Side-chain chemistry of a minibinder against Sphingobacterium thiamine pyrophosphokinase

This site on thiamine pyrophosphokinase from Sphingobacterium sets exposed aromatic rings among acidic, basic and amide side chains. A binder must cover nonpolar surface while compensating the neighbouring polar groups for the water they lose. Here the problem is posed to a three-helix minibinder of 67 residues.

Target sequence: MSSHHIVRERQEPALLITDIYSIDKELVGQLLEWSPTIVTDVNSYEAVTSQAYKVDIIFTPGLMDFPQEHVKAVIYEKNFIASALSYLIEEGYKAVNILGSGFDQTVLEYFAPMIDIVWLHHETRTIFVQSGFEKWMPAGDELFIGSVLNDLETSGLQAIGENHFRTIQDGFFRLEFSSPKYCLLTEKL

Starting binder sequence: MTKREKRVREILEKAERYANWYKEEINGGKPLSRKEVKRLIREYLKAQGYSYNLMKEVIKLWEELNQ

Structure prediction before any mutation:
């Protein structure tokens, strides 16, 4: 009988934490309602466990003792975020919520085609979108669109600052750009 | 009112604006059935990426206000 790995089609997004304090506590609670797999690095482990959350997986550059039972340790060599995202993709996760900052965001841009990423930090929510993206929003909402775009064209948005836009009316806004393949769309929480 | 309750109310207001936009722009201004409005509210909430429980709370509030 050949070995056959059955990938689960409807996994809850994993929750990858680098700074549990980067968004409001009630919003963190909402992320936890579905009992996601919780992944941390060594720097955030203590803060997460101090909130009485069970960490499932810790990424560490070397051997360490951990106070929680049943924590899986994964050793990484160079880049926590890249190692964690690669691990989640290999385990069959289709989506991840990343909570916190302190890493090179270009790593997220690399992984955007491979796993659905929602990035939560500093009271904002960022997703990665391709050209032609449309979203319905009420008038007066604010957005930030990633700084890498050379030829961004928008409809339904008014520029109000550098990479900073406000929706003009209740309705769809639309983004058009030629590069990169994915841009960052950030909304306040 | 709690912070959560305030957030639920704010989300519902935006979802109702979506349903009203649909009525005016897609449905020719004709009234929508209760079933259609509920479907549109769910569509908006799903598109925003809210958690299942938060969406349930918003729907529950809408049902209470539209009995």
């Amino acid at each position: 009988m050949s070995s056959h790995h059955i990938v689960r089609e409807r996994q809850e997004p994993a929750l990858l934490i680098t700074d549990i304090y980067s968004i409001d506590k009630e919003l963190v609670g909402q992320l936890l309602e579905w009992s996601p797999t919780i992944v941390t690095d060594v720097n955030s482990y203590e803060a997460v466990t101090s909130q009485a959350y069970k960490v499932d997986i810790i990424f560490t550059p070397g051997l360490m003792d951990f106070p929680q039972e049943h924590v899986k340790a994964v050793i990484y060599e160079k880049n926590f975020i890249a190692s964690a995202l690669s691990y989640l993709i290999e385990e069959g996760y289709k989506a991840v919520n990343i909570l916190g900052s302190g890493f090179d965001q270009t790593v997220l841009e690399y992984f955007a085609p491979m796993i659905d990423i929602v990035w939560l930090h500093h009271e904002t929510r960022t997703i990665f979108v391709q050209s032609g993206f449309e979203k319905w929003m009420p008038a007066g909402d604010e957005l930030f669109i990633g700084s890498v775009l050379n030829d961004l064209e928008t409809s339904g948005l008014q520029a109000i600052g550098e990479n900073h836009f406000r929706t003009i009316q209740d309705g769809f806004f639309r983004l058009e750009f030629s590069s990169p393949k994915y841009c960052l769309l950030t909304e306040k929480l | 009112m709690t912070k959560r309750e305030k957030r639920v109310r704010e989300i519902l207001e935006k979802a109702e604006r979506y349903a009203n936009w649909y009525k005016e722009e897609i449905n020719g201004g004709k009234p929508l059935s209760r079933k259609e409005v509920k479907r549109l509210i769910r569509e908006y909430l799903k598109a925003q990426g809210y958690s299942y429980n938060l969406m349930k709370e918003v729907i529950k509030l809408w049902e209470e206000l539209n009995q």

The site has a helical part, bearing target Glu26, Gln30, Glu33 and Trp34, and a region of strands and loops that includes target Lys135, Trp136, Asp170 and Phe172. All structures and effects are computed, and none is confirmed by experiment. Each mutant is compared with the parent, meaning the best design up to that point.

1. Y18Q/Q48W/Y52I causes a large decrease in predicted affinity. In the parent, binder Tyr18 and Tyr52 rest against target Trp136 and Trp34, respectively, and binder Gln48 hydrogen-bonds to target Lys135. The mutant cannot be placed reliably. Losing two aromatic contacts is a plausible cause, although the bulky new tryptophan may contribute.

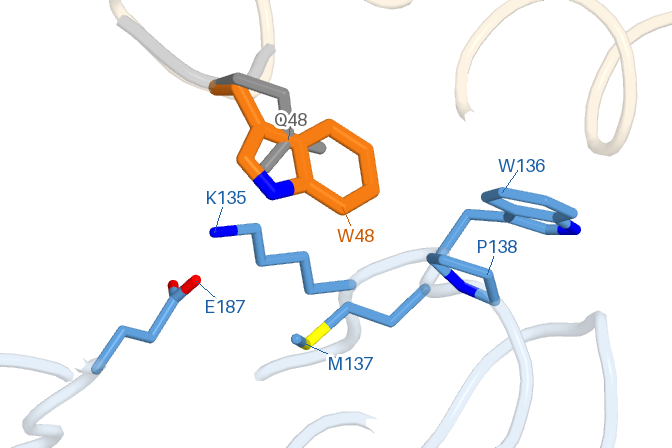
Q48W, laid onto the parent's pose near target Lys135, Trp136 and Glu187, with the old side chain gray, the new one orange and target residues blue. Throughout, dashed lines are the polar contacts of just the one model drawn; the text follows the consensus of the predictions, so the two can differ.

2. R7K/N53E leaves predicted affinity about the same, and the parent is kept. Binder Arg7 contacts target Leu27 and hydrogen-bonds to target Gln30, whereas lysine only grazes the leucine. Binder Glu53 still lies against target Glu33 but lacks the asparagine's hydrogen bond. Neither lost bond appears essential.

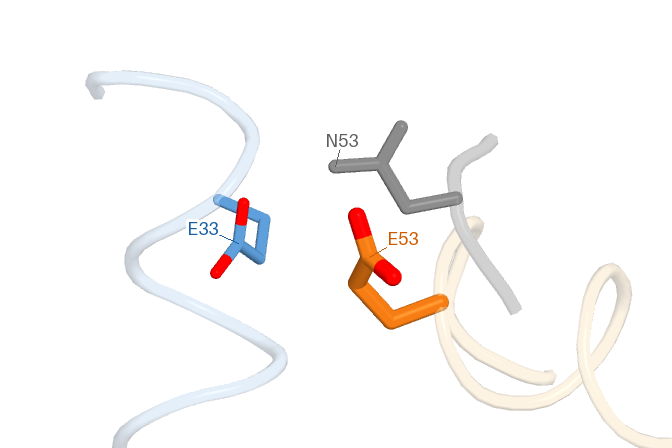
N53E beside target Glu33.

3. R17H/Y18K is much less likely to bind, by the model. The substitutions remove binder Arg17, which forms a salt bridge with target Asp170, and the ring that meets target Trp136. No dependable pose emerges. Histidine, shorter and mostly neutral, probably replaces arginine poorly, and lysine offers no flat face to an indole.

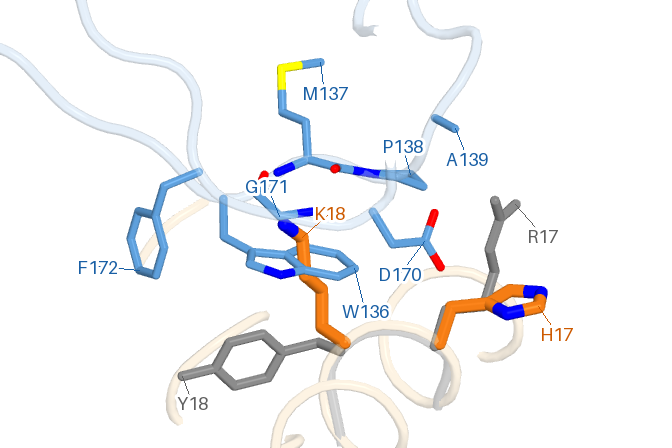
R17H/Y18K, laid onto the parent's pose near target Trp136, Pro138 and Asp170.

4. W21L/S51N is predicted to bind far more weakly. The parent's Trp21 spans target Trp136, Gly171 and Phe172, while its Ser51 hydrogen-bonds to target Glu33. Leucine may be too small to cover that aromatic patch, but the mutant's placement is uncertain and the two effects cannot be separated.

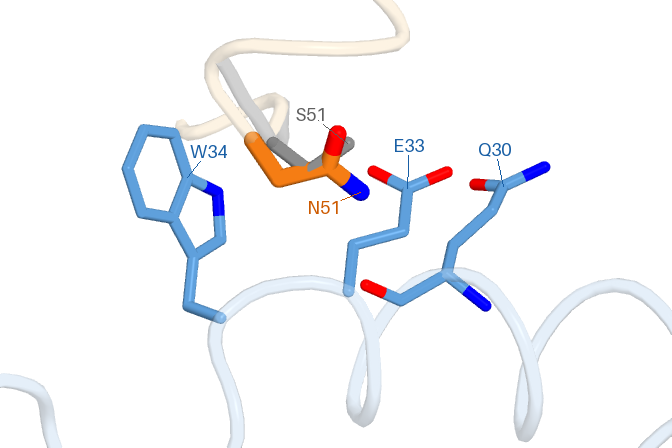
S51N, laid onto the parent's pose near target Gln30, Glu33 and Trp34.

5. With K3A/R17L, predicted affinity decreases. Salt bridges from binder Lys3 to target Asp24 and from binder Arg17 to target Asp170 both disappear. The alanine makes no lasting contact, and the leucine only brushes target Trp136, Pro138 and Asp170, apparently too little to repay the lost charge pairing.

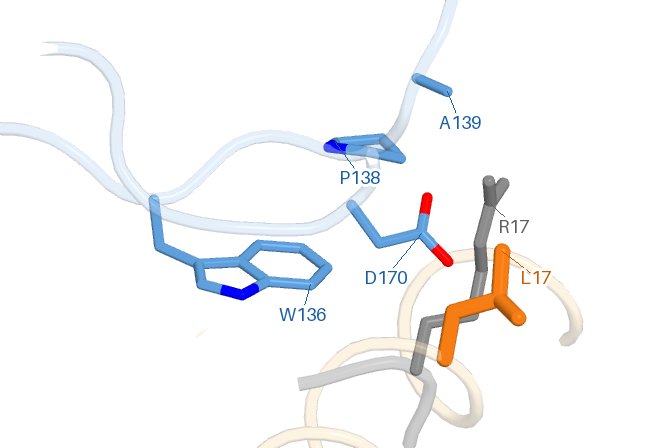
R17L near target Trp136, Pro138 and Asp170.

6. With Y18F/Q48E, predicted affinity increases, and this mutant becomes the parent. Binder Phe18 keeps the contact with target Trp136, so the hydroxyl seems dispensable. Binder Glu48 turns the hydrogen bond to target Lys135 into a salt bridge, which may outweigh its closeness to the like charge of target Glu187. Elsewhere, binder Ser51 settles against target Glu33, while binder Asn53 loses its hydrogen bond to that residue.

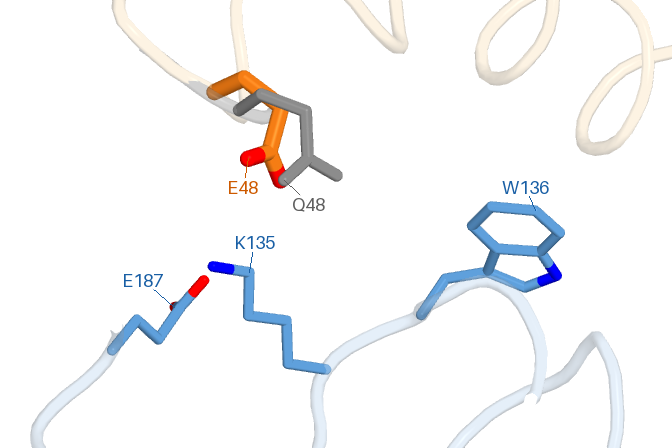
Q48E near target Lys135, Trp136 and Glu187.

7. F18W/S51N/N53R sharply decreases predicted affinity. Binder Trp18 reaches target Phe172 as well as Trp136, and binder Arg53 stays against target Glu33. Binder Asn51 trades the serine's bond to that glutamate for one to the backbone of target Gln30 and contact with target Trp34. Binder Trp21 gains contact with target Asp170, but binder Arg17 loses its packing there and binder Arg7 its hydrogen bond. These mixed changes do not readily explain so large a loss.

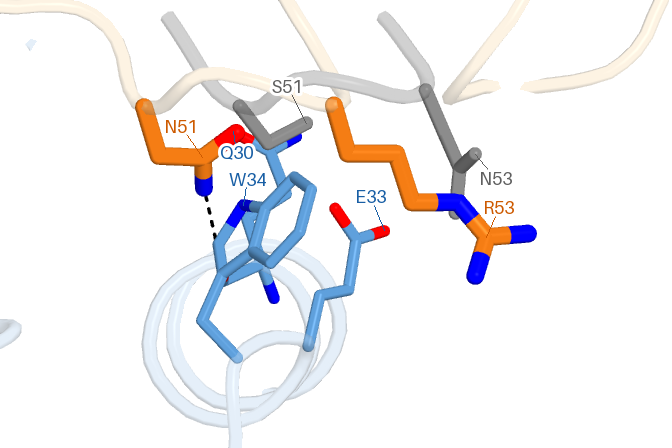
S51N/N53R near target Gln30, Glu33 and Trp34.

8. R7I/W21L is, by the model, far less likely to bind. Isoleucine cannot reproduce the hydrogen bond from binder Arg7 to target Gln30, and leucine replaces the broad ring that meets target Trp136 and Phe172. The complex has no trustworthy geometry. Since mutant 2 tolerates losing that hydrogen bond, suspicion falls mainly on W21L.

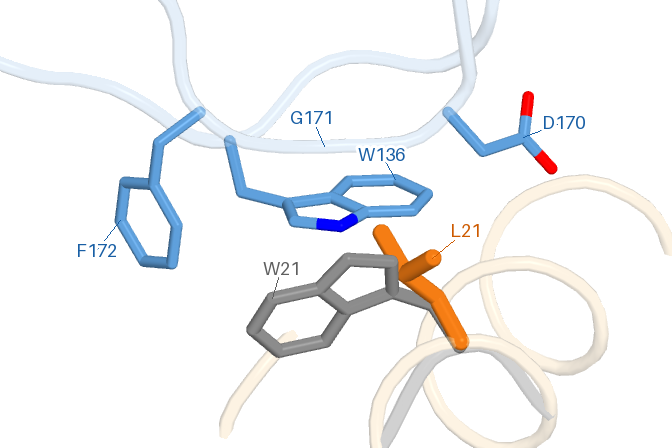
W21L, laid onto the parent's pose near target Trp136, Gly171 and Phe172.

9. K14N/W21L/S51K is predicted to bind much more weakly. Besides its Trp21, the binder gives up Lys14, which lies on target Pro138 and pairs with target Asp141, and the serine hydroxyl that bonds to target Glu33. The model finds no convincing arrangement, and any of the three substitutions could contribute.

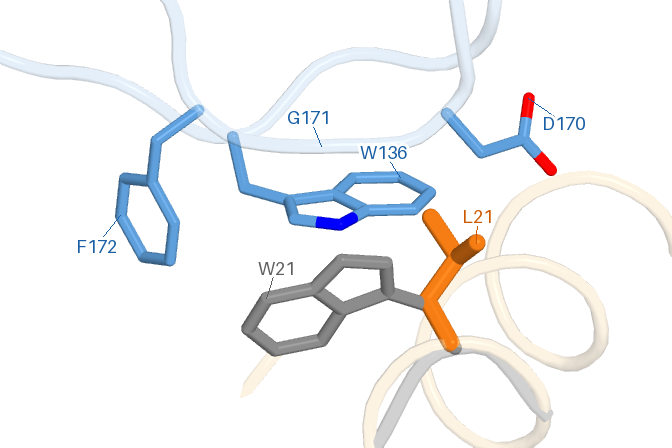
W21L, overlaid on the parent's pose among target Trp136, Asp170, Gly171 and Phe172.

10. S51G/Y52R is predicted to bind more tightly and is carried forward. Binder Gly51 gives up the serine's contacts and hydrogen-bonds through its backbone to target Gln30. Where the parent's Tyr52 only skims the surface, Arg52 lies against target Trp34 and forms hydrogen bonds with target Glu33 that involve each residue's backbone. Binder Asn53 regains its bond to that glutamate and binder Met55 meets the tryptophan, although binder Lys3 and Arg7 lose their polar contacts. Glycine may let the loop fit more closely, and arginine generally suits an indole face, but neither is tested alone.

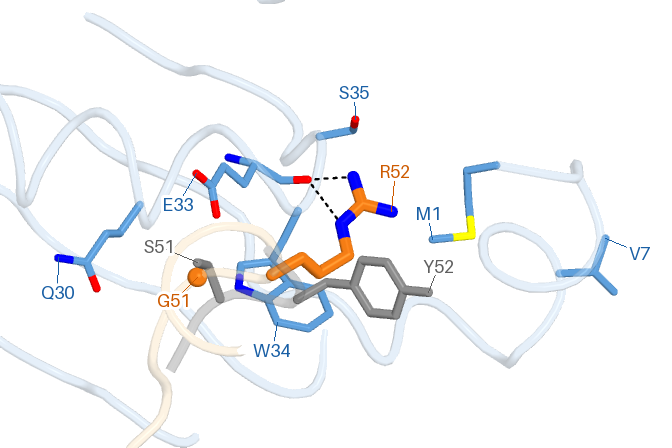
S51G/Y52R near target Gln30, Glu33 and Trp34.

11. For R17M/F18V, predicted affinity decreases steeply. Methionine lacks the charge with which binder Arg17 pairs with target Asp170, and valine probably lacks the reach of binder Phe18 toward target Trp136. As with mutant 3, altered at the same positions, no reliable pose is found.

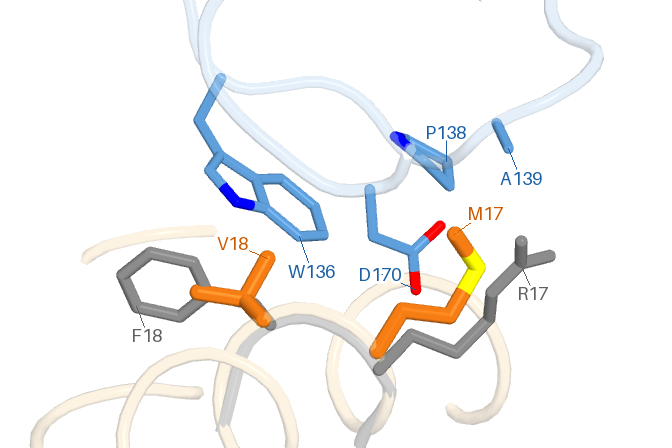
R17M/F18V, laid onto the parent's pose near target Trp136, Pro138 and Asp170.

12. F18M/G51K/L54H makes binding much less likely in the model. Binder Met18 still meets target Trp136, and binder His54, like the leucine before it, makes only glancing contact. Binder Lys51 loses the glycine's bond to target Gln30 and merely grazes target Pro13. The backbone bond from binder Arg52 to target Glu33 also goes, as does the salt bridge from binder Arg4 to target Glu26, suggesting that a long side chain in the loop displaces the binder.

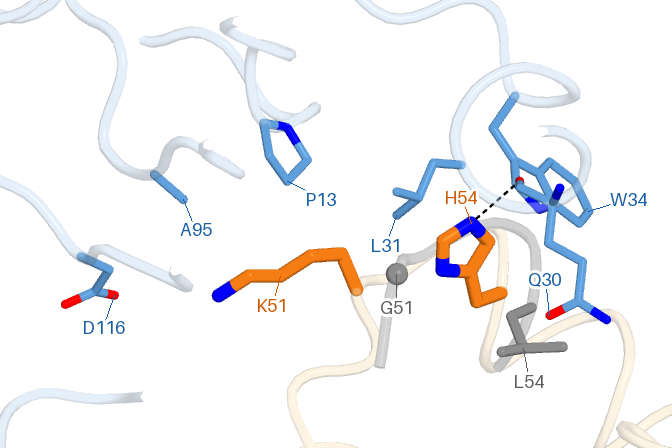
G51K/L54H, with the parent laid onto the new pose, near target Pro13, Gln30 and Trp34.

13. E48Q/G51S restores two starting residues and is predicted to bind far more weakly. The parent's Glu48 forms salt bridges with target Arg125 and Lys135, whereas glutamine hardly engages the target. Binder Ser51 recovers its bond to target Glu33, but binder Arg52 and Asn53 lose their backbone bonds to it, and binder Met55 leaves target Trp34. Both the charge and the loop's fit may matter.

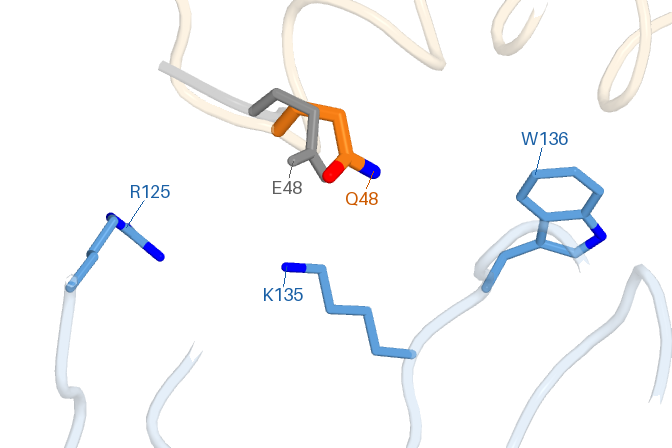
E48Q near target Arg125, Lys135 and Trp136.

14. W21Q/G51Q brings a large decrease in predicted affinity. A polar amide replaces the binder ring covering target Trp136, Gly171 and Phe172, and another is added where the binder's loop bonds to target Gln30. Either could be disruptive, and the mutant's pose is too uncertain to distinguish them.

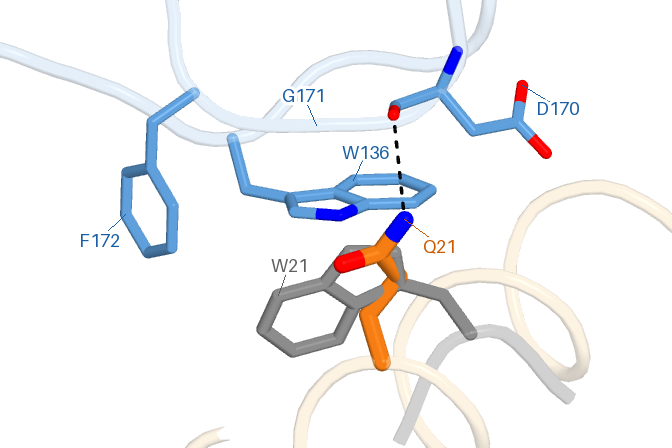
W21Q near target Trp136, Gly171 and Phe172.

15. R7K/N53R/K56Q is more likely to bind, by the model, and becomes the parent. Binder Lys7 forms a salt bridge with target Glu26, where arginine only brushes target Leu27. Binder Arg53 retains just the backbone bond to target Glu33, and binder position 56 has no persistent contact before or after. The new bridge is a plausible cause, yet R7K forms none in mutant 2, and N53R accompanies a large loss in mutant 7, so context seems important.

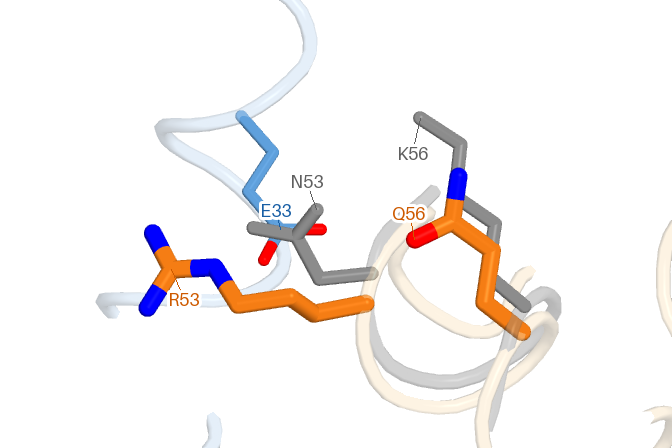
N53R/K56Q with target Glu33.

16. G49S/L54N is predicted to bind more weakly. Binder Ser49, like the glycine, makes only marginal contact. Binder Asn54 gains a hydrogen bond to target Gln30, which the leucine scarcely reaches, but binder Lys7 loses its salt bridge with target Glu26. The exchange appears unfavorable.

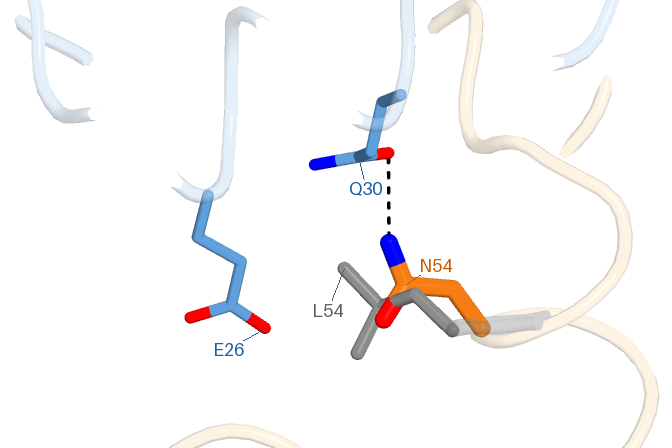
L54N near target Glu26 and Gln30.

17. With Y44M/L54Y, predicted affinity decreases greatly. Binder Tyr44 is one of the rings around target Trp136, while binder Leu54 sits lightly by target Glu26 and Gln30. The lost ring or crowding by the new tyrosine could be responsible, but there is no credible pose in which to check.

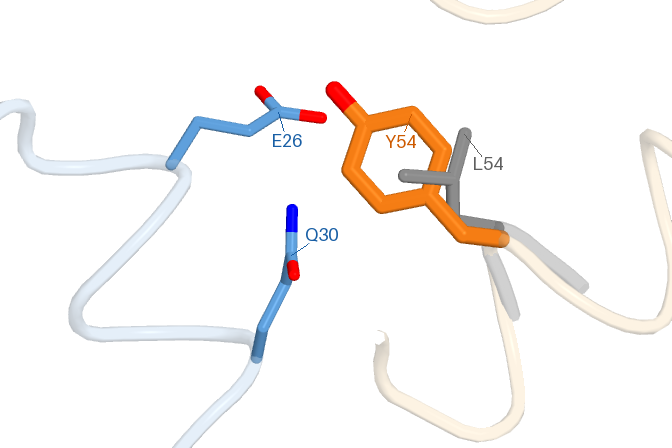
L54Y near target Glu26 and Gln30.

18. R17K/E48W is far less likely to bind, according to the model. Binder Lys17 stays against target Asp170 without the arginine's salt bridge, despite keeping the charge. Binder Trp48 lies on target Lys135, Met137 and Glu187 but forfeits the glutamate's bridges to target Arg125 and Lys135. Added packing apparently cannot replace these ion pairs.

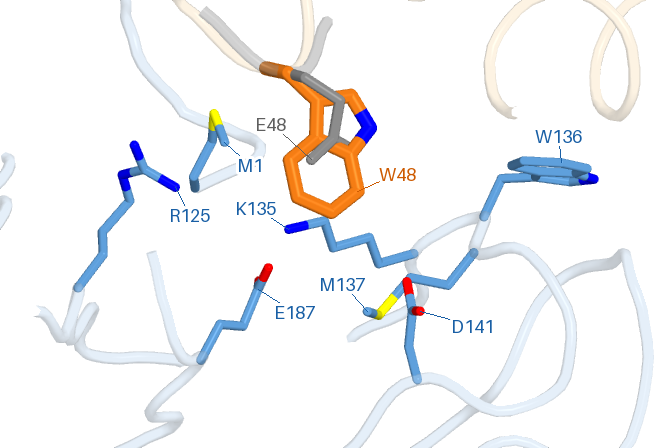
E48W near target Arg125, Lys135, Met137 and Glu187.

The best design overall is mutant 15, which carries R7K/Y18F/Q48E/S51G/Y52R/N53R/K56Q. It is predicted to bind far more tightly than the starting design, and its interface is modelled with confidence.

Final binder sequence: MTKREKKVREILEKAERFANWYKEEINGGKPLSRKEVKRLIREYLKAEGYGRRLMQEVIKLWEELNQ

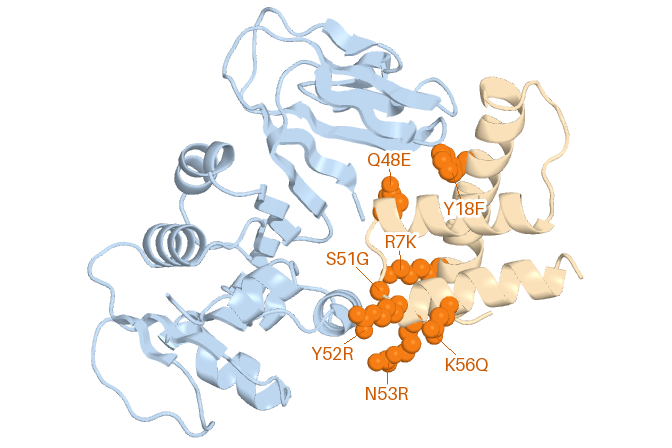
The final complex, with the target pale blue, the binder pale orange and side chains that differ from the start as orange spheres.

The predictions favor an aromatic cluster, binder Phe18, Trp21 and Tyr44, around target Trp136, with the binder's tryptophan extending over target Gly171 and Phe172. Around it they favor complementary charges: binder Lys14 for target Asp141, binder Arg17 for target Asp170, and binder Glu48 for target Arg125 and Lys135. At the helical part of the site, binder Arg4 and Lys7 pair with target Glu26, the backbone of binder Gly51, Arg52 and Arg53 bonds to target Gln30 and Glu33, and the long side chains of binder Arg52 and Met55 cover target Trp34.

Because every mutant combines substitutions, preferences at single positions remain inferences. Within that limit, the predictions argue against nonaromatic residues at binder positions 18, 21 and 44, against replacing its Arg17 even with lysine, against giving up the negative charge at position 48, and against anything larger than serine at position 51.